# Reading a minibinder interface on a fungal kinase protein

The target is a fungal-type protein kinase domain-containing protein from Physalacriaceae, possibly just one domain of it.

Target sequence: MLLSLEDSSQGYKFHATNKIGTALWQYECVLWVNPQSEDSMPVTFTKIGRIPEDWDYSYLDYFLNSIPMCTPDTDRAREPRFTCRVWFREAIRTLHAAEMFVKCADVDALERDLVTKATAAEYMRRSIPLPRFLTTNAVDAEGWL

Starting binder, 84 residues: SAEDERALRIYDAMIEMLREDIARLEREVAADPGDAAIRRRLRMARRALPALRRMKAELREMIRTGDTDRRSLLVPTTANGRLQ

Modelled complex:
């Protein structure tokens, strides 16, 4: 899932999801409001890119909507099943190749870093009272420009 | 921004609390070397410290370059490291 924030509590989310009562995956761009459920709450928010000042979320939505709901060849050996993680990897590759929004030459390195950060944040949350979530910047991804 | 500087201070507090936790766990392991649960907690704490330091350093760089505006694209990650 990718988020484009309007302010600290709301924005737009861009994700692959399967409809309730179906096994079919589809792309969605919807209003995002920060969830309050403890079980579904993120522990980290990591910046991986940016929307240029003269663009809006609809340009990002345009590119992400073009991503096929199937496992690309580069992922097939390790993840034959299409999931939101498979979609995310292809989304980052697509944006990088288009030189728009997210610059990330190694999506595997990005994912490993995201996992490392979330693991550390969860340890702190279980050991010491923390603010709601931790914000950081990605090492392996940044905005173009 | 004032929000970014507050975030850095929060990271400093967390790193210091974790350092104190590691010191406490090291004393507990020394007092009871056969307790596998305490050793596991110490290993987890020791792995978390460099990750928090990297997160702080990355935030400091983001502030220095001015990349902290609301036009950011973010990835939320859950406790199991799962992308939502």
């Amino acid at each position: 899932m990718l988020l484009s924030l309007e302010d600290s509590s709301q924005g737009y989310k861009f994700h692959a999801t399967n409809k309730i009562g179906t096994a079919l995956w589809q792309y969605e761009c919807v209003l995002w409001v920060n969830p309050q459920s403890e079980d579904s709450m993120p522990v980290t928010f990591t910046k991986i890119g940016r929307i240029p000042e003269d663009w809006d979320y609809s340009y990002l939505d345009y590119f992400l909507n073009s991503i096929p709901m199937c496992t690309p060849d580069t992922d097939r050996a390790r993840e034959p099943r299409f999931t939101c993680r498979v979609w995310f990897r292809e989304a980052i590759r697509t944006l990088h190749a288009a030189e728009m929004f997210v610059k990330c030459a190694d999506v595997d390195a990005l994912e490993r870093d995201l996992v490392t950060k979330a693991t550390a944040a969860e340890y702190m949350r279980r050991s010491i009272p923390l603010p709601r979530f931790l914000t950081t910047n990605a090492v392996d991804a940044e905005g173009w420009l | 921004s004032a929000e970014d500087e507050r975030a850095l201070r929060i990271y400093d507090a967390m790193i210091e609390m974790l350092r104190e936790d590691i010191a406490r766990l090291e004393r507990e392991v020394a007092a009871d070397p056969g307790d596998a649960a305490i050793r596991r907690r110490l290993r987890m704490a020791r792995r978390a410290l460099p990750a928090l330091r990297r997160m702080k350093a990355e935030l400091r760089e983001m502030i220095r370059t001015g990349d902290t505006d609301r036009r950011s694209l973010l990835v939320p990650t859950t406790a199991n490291g799962r992308l939502q």

The binder's two helices lie against the target around Lys117, Tyr123, Met124 and Thr136. Its short strand, around residues 72 to 76, pairs with the target backbone near Leu3 and Thr46 to Gly49.

All structures and binding outcomes here are predictions from modelled interfaces, not measurements. Each variant mutates the parent sequence, the best binder so far, which changes only when a variant improves on it.

## 1. Met55Ser and Gln84Leu

Q: Helical Met55 packs against target Lys117, Leu134 and Thr136, while terminal Gln84 hydrogen-bonds to the backbone of target Met1 and Ser40. If we make Met55Ser and Gln84Leu, do we lose predicted affinity?

A: Yes, it falls. Leu84 loses the Ser40 bond but adds contacts with target Glu38 and Pro42. Ser55 only grazes Thr136, so lost packing is a possible cause.

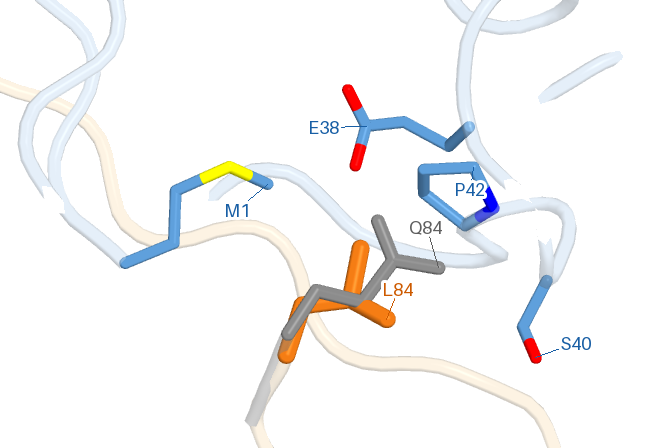
Gln84Leu, old side chain gray and new orange, with target Met1, Glu38, Ser40 and Pro42 in blue. These views use one predicted model apiece and draw its polar contacts as dashes; only those that persist from model to model count as bonds in the text.

## 2. Met55Glu and Ala79Leu

Q: Met55 contacts target Lys117, Leu134 and Thr136, and loop residue Ala79 touches target Glu122. How do Met55Glu and Ala79Leu alter modelled recognition?

A: Recognition worsens. The variant has no reliable placement, so its contacts cannot explain why. A charge beside target Leu134 might be costly.

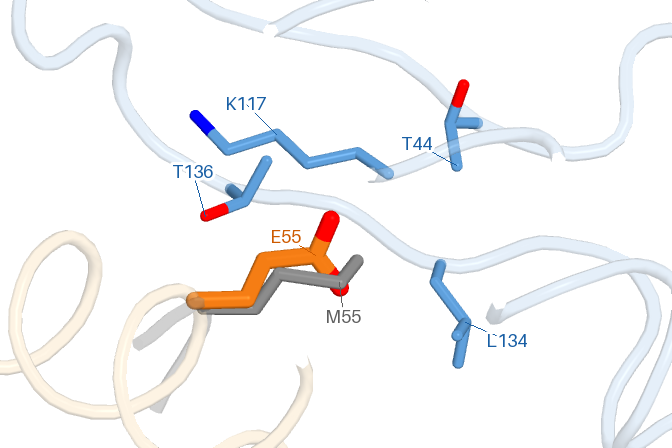
Met55Glu overlaid on the parent's pose, with target Thr44, Lys117, Leu134 and Thr136.

## 3. Ala45Asp and Gln84Asp

Q: Ala45, in the second helix, touches target Tyr123, and Gln84 holds target Met1 and Ser40. What happens to predicted affinity with Ala45Asp and Gln84Asp?

A: It holds about steady. Asp45 hydrogen-bonds to Tyr123, while Asp84 makes no lasting contact. The gain and loss may cancel, or both may be minor.

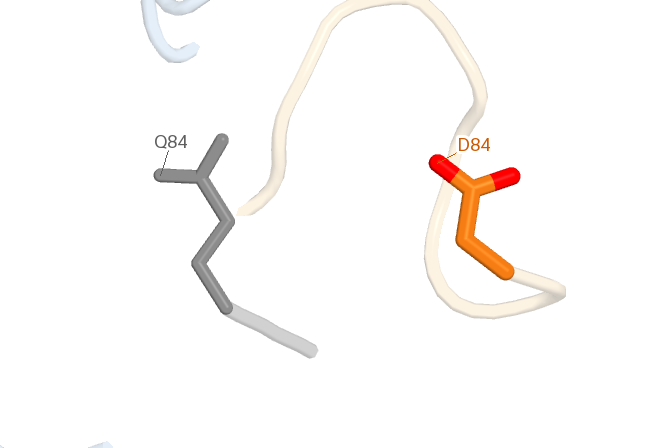
Gln84Asp, with the old binder overlaid on the new pose and no target residue near enough to draw.

## 4. Val75Ser and Pro76Phe

Q: In the strand, Val75 contacts target Ile48, Phe88 and Leu114, and Pro76 contacts target Met1, Leu3, Pro42 and Phe45. Is the Val75Ser, Pro76Phe variant predicted to bind worse than the parent sequence?

A: No, about equally. Ser75 loses Leu114 but bonds to Met1's backbone, and Phe76 keeps proline's partners. Preserved backbone pairing with target Thr46 may explain the tolerance.

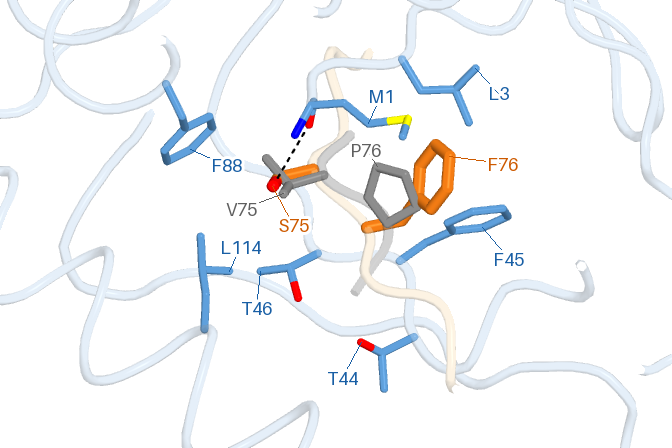
Val75Ser and Pro76Phe with target Met1, Leu3, Phe45, Thr46, Phe88 and Leu114.

## 5. Thr77Ser

Q: Thr77, just past the strand, pairs with the backbone of target Val43 and Thr44 and touches target Ala118. Does Thr77Ser cost predicted affinity?

A: No, affinity is kept. Serine loses Ala118 but retains the pairing, suggesting that threonine's methyl group adds little.

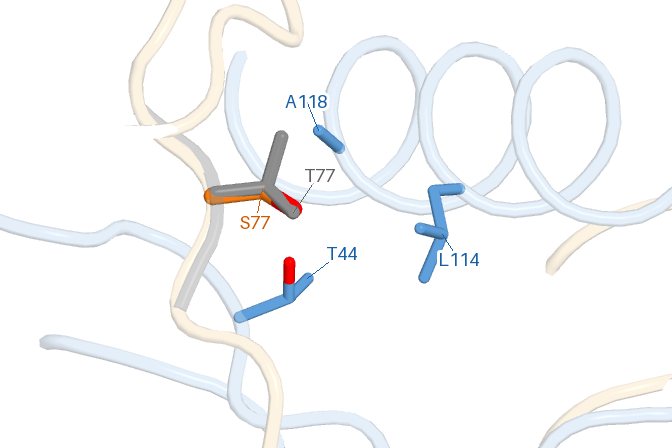
Thr77Ser with target Thr44, Leu114 and Ala118.

## 6. Arg54Gln

Q: Arg54, in the second helix, only brushes target Thr116. How does Arg54Gln alter modelled recognition?

A: Recognition improves, and Gln54 enters the parent sequence. It merely brushes target Val139, so contacts do not explain the gain. Removing a positive charge near target Lys117 might help.

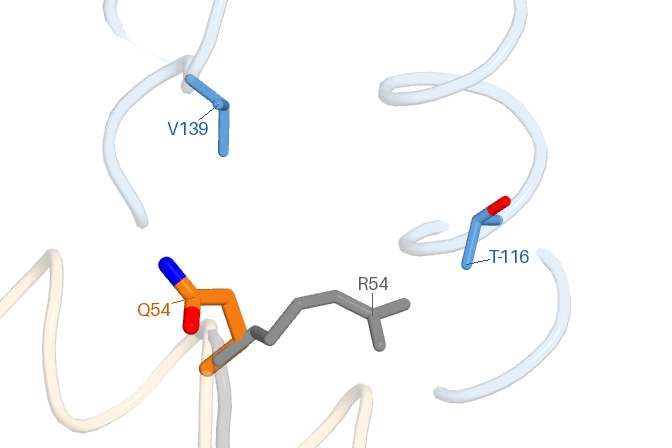
Arg54Gln with target Thr116 and Val139.

## 7. Met14Phe and Leu25Met

Q: In the first helix, Met14 contacts target Met124, Leu130 and Leu134, while Leu25 grazes target Tyr123. Describe the change in predicted affinity from Met14Phe and Leu25Met.

A: It falls. Phe14 trades Leu134 for target Ile128, and Met25 remains peripheral. Binder Tyr11, Leu18 and Met44 each lose a contact, so the rigid ring may unsettle the helices.

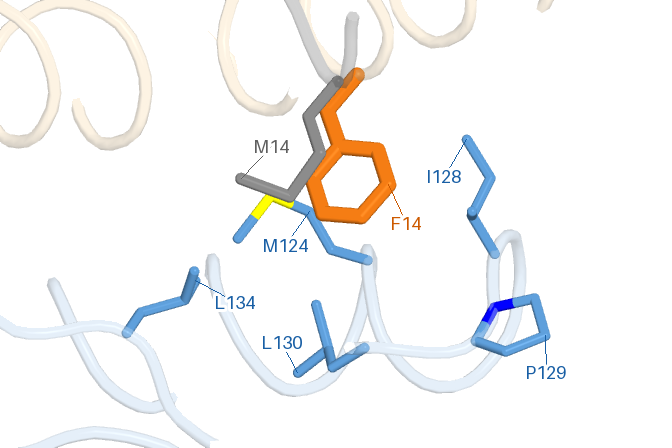
Met14Phe with target Met124, Ile128, Leu130 and Leu134.

## 8. Asp69Asn and Pro76Ala

Q: Loop residue Asp69 has no persistent contact in this parent, and Pro76 rests on target Met1, Leu3, Pro42 and Phe45. Is the Asp69Asn, Pro76Ala variant a worse predicted binder?

A: No, it is roughly equivalent. Asn69 grazes target Lys47. Ala76 packs less but, having the backbone NH that proline lacks, pairs with Met1, which may compensate.

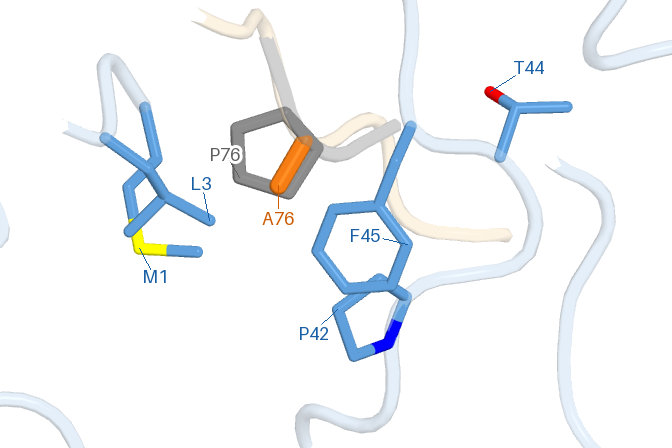
Pro76Ala with target Met1, Leu3, Pro42 and Phe45.

## 9. Pro76Leu

Q: Pro76 still lies against target Met1, Leu3, Pro42 and Phe45. If we make Pro76Leu, do we lose predicted affinity?

A: No, it stays similar. Leu76 pairs with Met1 and touches target Val43 and Phe45. This position seems to accept nonpolar side chains of many sizes.

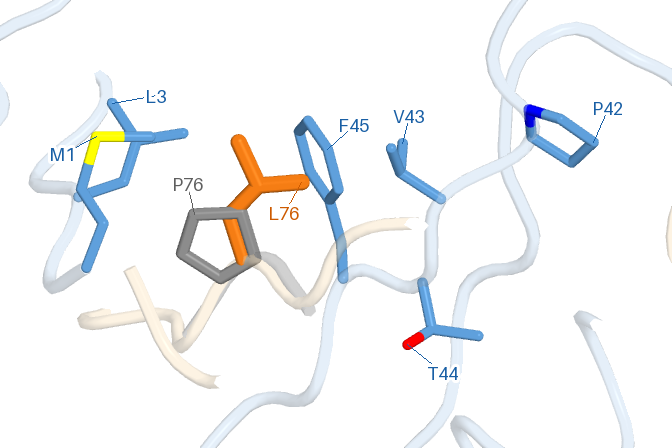
Pro76Leu with target Met1, Leu3, Pro42, Val43 and Phe45.

## 10. Leu73Lys

Q: Strand residue Leu73 nestles among target Ser4, Arg50, Ile51, Leu60 and Phe101, pairing with the backbone of target Ile48 and Gly49. How does Leu73Lys alter modelled recognition?

A: Recognition worsens. Lys73 touches only target Ser4 and Lys47, and its backbone pairing disappears. The largely hydrophobic pocket probably cannot accommodate a charge.

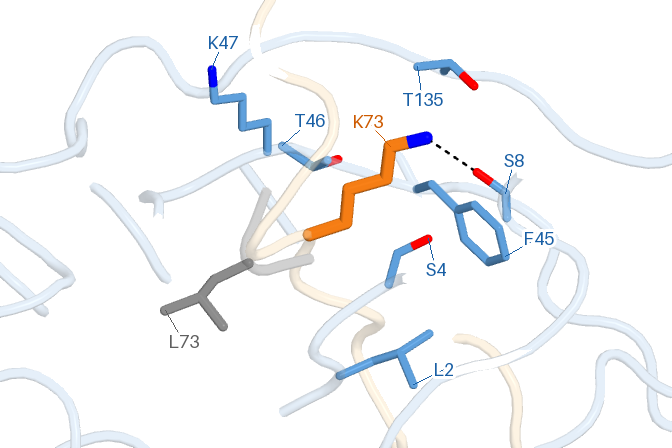
Leu73Lys with target Leu2, Ser4, Phe45, Thr46 and Lys47.

## 11. Met44Glu and Leu74Tyr

Q: Helical Met44 touches target Tyr123. Strand residue Leu74 pairs with target Leu3 and contacts target Leu5, Phe45 and Lys47. How does predicted affinity respond to Met44Glu and Leu74Tyr?

A: It barely moves. Both replacements keep these contacts, and Tyr74 adds target Thr46. The ring apparently substitutes for leucine's nonpolar surface.

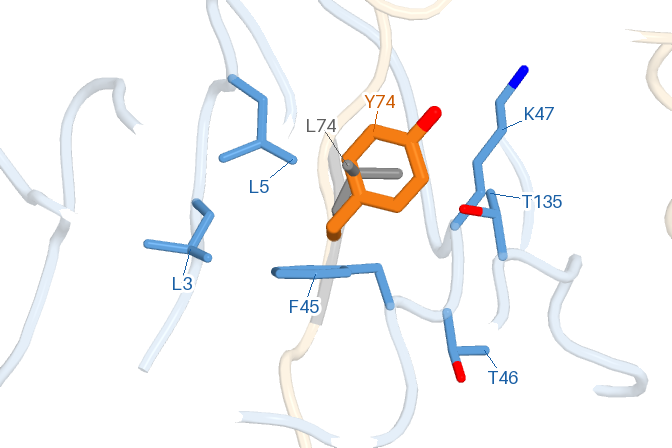
Leu74Tyr with target Leu3, Leu5, Phe45, Thr46 and Lys47.

## 12. Leu59Phe and Arg71Val

Q: Helical Leu59 grazes target Thr135 and Thr136. Loop residue Arg71 hydrogen-bonds to the backbone of target Ile51, Pro52 and Trp55. Is the Leu59Phe, Arg71Val variant predicted to bind worse?

A: Yes. Phe59 settles against Thr135, but Val71 only leans on Ile51. Losing arginine's hydrogen bonds is a plausible cause, though neither mutation is isolated.

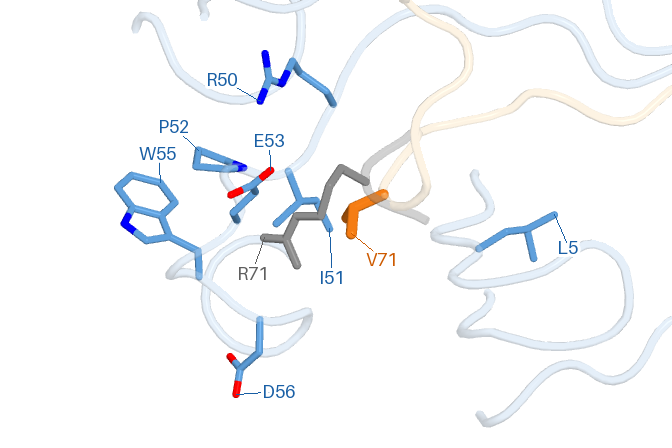
Arg71Val with target Ile51, Pro52, Glu53 and Trp55.

## 13. Asp21Val and Met44Val

Q: Asp21, in the first helix, hydrogen-bonds to target Tyr123, which Met44 also touches. Do Asp21Val and Met44Val cost predicted affinity?

A: Yes, it drops. Neither valine keeps a stable target contact. Valine cannot accept a side-chain hydrogen bond and suits helices poorly, and either drawback could contribute.

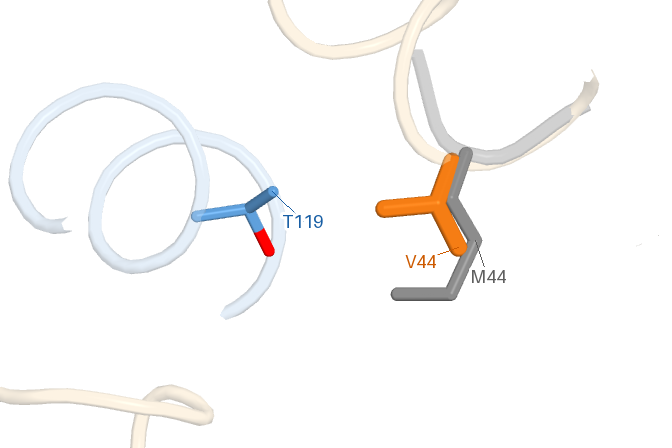
Met44Val near target Thr119, with the old binder overlaid on the new pose.

## 14. Leu59Tyr and Arg71Phe

Q: Leu59 skims target Thr135 and Thr136, and Arg71 bonds to target Ile51, Pro52 and Trp55. How do Leu59Tyr and Arg71Phe alter modelled recognition?

A: Recognition worsens. Tyr59 rests on Thr135. Phe71 keeps backbone pairing with Ile51 but cannot replace arginine's side-chain bonds. That may explain the decline, although the ring at 59 could also contribute.

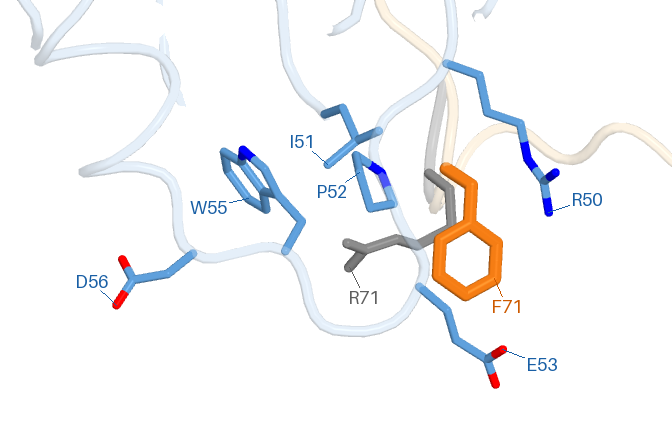
Arg71Phe with target Ile51, Pro52, Glu53 and Trp55.

## 15. Leu59Arg

Q: Leu59 has only glancing contact with target Thr135 and Thr136. Describe the change in predicted affinity from Leu59Arg.

A: It holds about steady. Arg59 just brushes Thr135, suggesting room for a flexible, charged side chain.

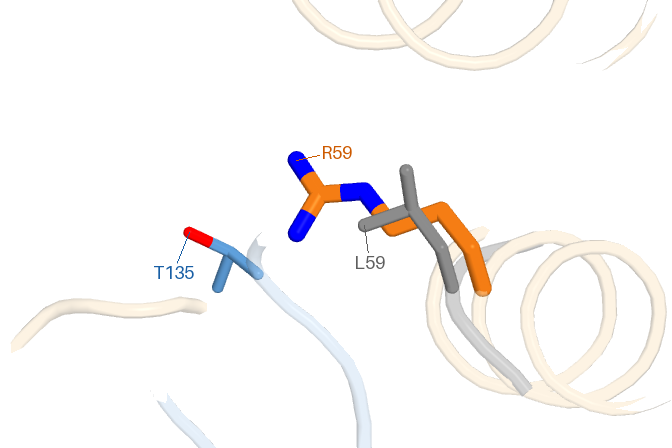
Leu59Arg beside target Thr135.

## 16. Arg71Phe and Leu74Glu

Q: Arg71 bonds to target Ile51, Pro52 and Trp55, while Leu74 pairs with target Leu3 and covers target Leu5 and Phe45. Is the Arg71Phe, Leu74Glu variant a worse predicted binder?

A: Yes. Phe71 again lacks the side-chain bonds. Glu74 leaves Leu5 and Phe45, bonds to target Ser4 and pairs with target Leu2 instead, suggesting a slipped strand. Either change could be responsible.

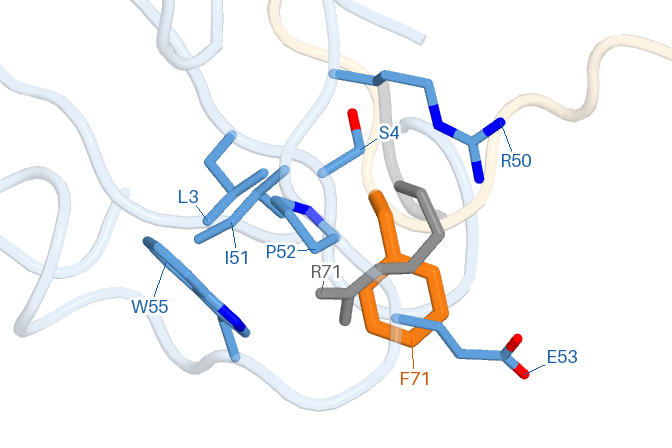
Arg71Phe with target Ile51, Pro52, Glu53 and Trp55.

## 17. Ala45His and Met55Phe

Q: Ala45 touches target Tyr123, and Met55 contacts target Lys117, Leu134 and Thr136. If we make Ala45His and Met55Phe, do we lose predicted affinity?

A: No, we gain it, and both mutations join the parent sequence. His45 lies against Tyr123, while Phe55 additionally reaches target Ala120, Ala121 and Met124. Either ring could be improving the fit.

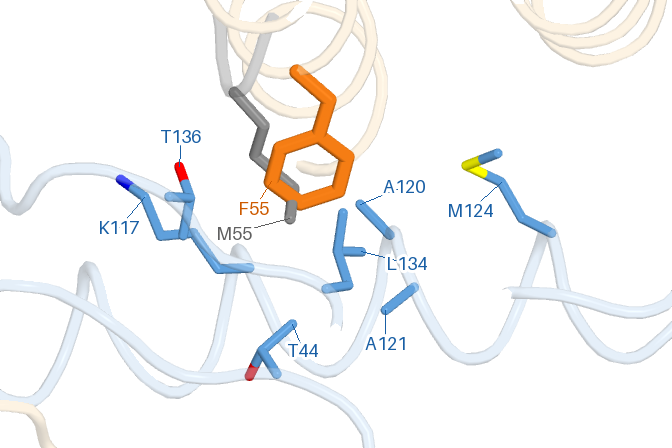
Met55Phe with target Lys117, Ala120, Ala121, Met124, Leu134 and Thr136.

## 18. His45Ala

Q: His45 now rests against target Tyr123. How does the reversion His45Ala alter modelled recognition?

A: Recognition worsens sharply. Ala45 scarcely reaches Tyr123, and binder Ile10, Met14 and Phe55 each lose a contact. This isolates histidine as important in this parent, probably because its ring helps seat both helices.

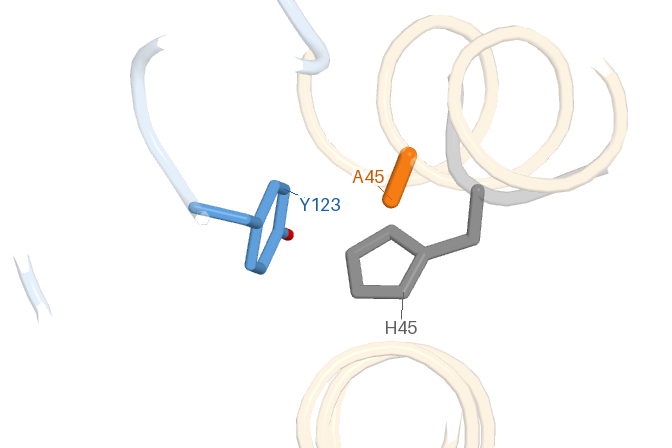
His45Ala beside target Tyr123.

## 19. Met14Ala and Phe55Met

Q: Met14 now contacts target Tyr123, Met124, Ser127 and Ile128, and Phe55 spans a patch including target Lys117, Met124 and Leu134. What happens to predicted affinity with Met14Ala and Phe55Met?

A: It rises, and both mutations are kept. Ala14 retains Tyr123 and Met124, and Met55 touches target Thr44 and Thr136. Binder Arg6 gains a bond to the backbone of target Pro129. Less bulk may let the first helix settle better, but the mutations' effects cannot be separated.

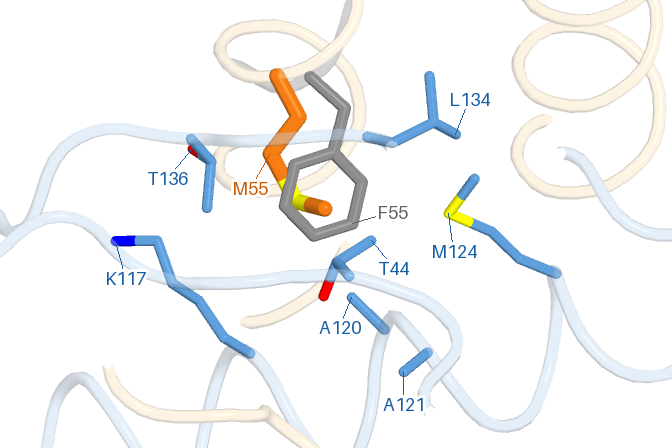
Phe55Met with target Thr44, Lys117, Ala121, Met124, Leu134 and Thr136.

## What this target wants

The best design carries Met14Ala, Ala45His and Arg54Gln. Its modelled interface is confident, and it is predicted to bind far better than the starting binder.

Best sequence: SAEDERALRIYDAAIEMLREDIARLEREVAADPGDAAIRRRLRMHRRALPALRQMKAELREMIRTGDTDRRSLLVPTTANGRLQ

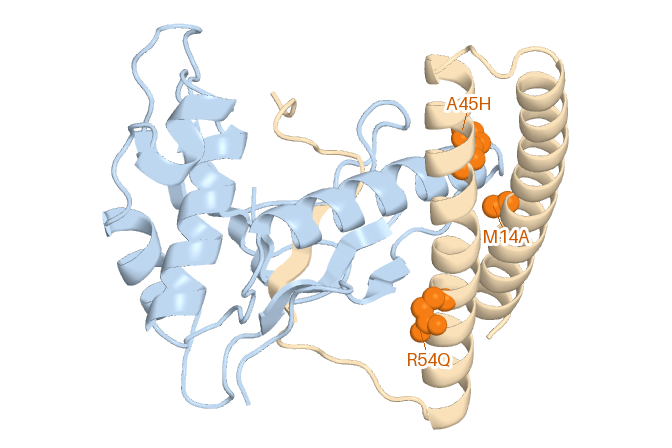
The final complex, target pale blue and binder pale orange, with side chains that differ from the start as orange spheres.

On the helices, the predictions favor surrounding target Tyr123. Binder His45 has the clearest support, and in the best design both it and Asp21 pack against and hydrogen-bond to that tyrosine. Aspartate at 45 also makes a bond, without a net gain in its variant, so the ring probably matters. Glutamine is favored over arginine at 54. Alanine at 14 with methionine at 55 is the preferred combination tested.

Around the strand, the predictions favor intact backbone pairing, leucine at 73 for the pocket at target Leu60 and Phe101, leucine or tyrosine at 74, and arginine at 71 to bond with the target backbone. Binder positions 75 to 77 tolerate the changes tried.

The clearest things to avoid are lysine at 73 and losing His45. Paired mutations also caution, less firmly, against replacing Arg71, phenylalanine at 14, serine or glutamate at 55, glutamate at 74, and valines at 21 and 44.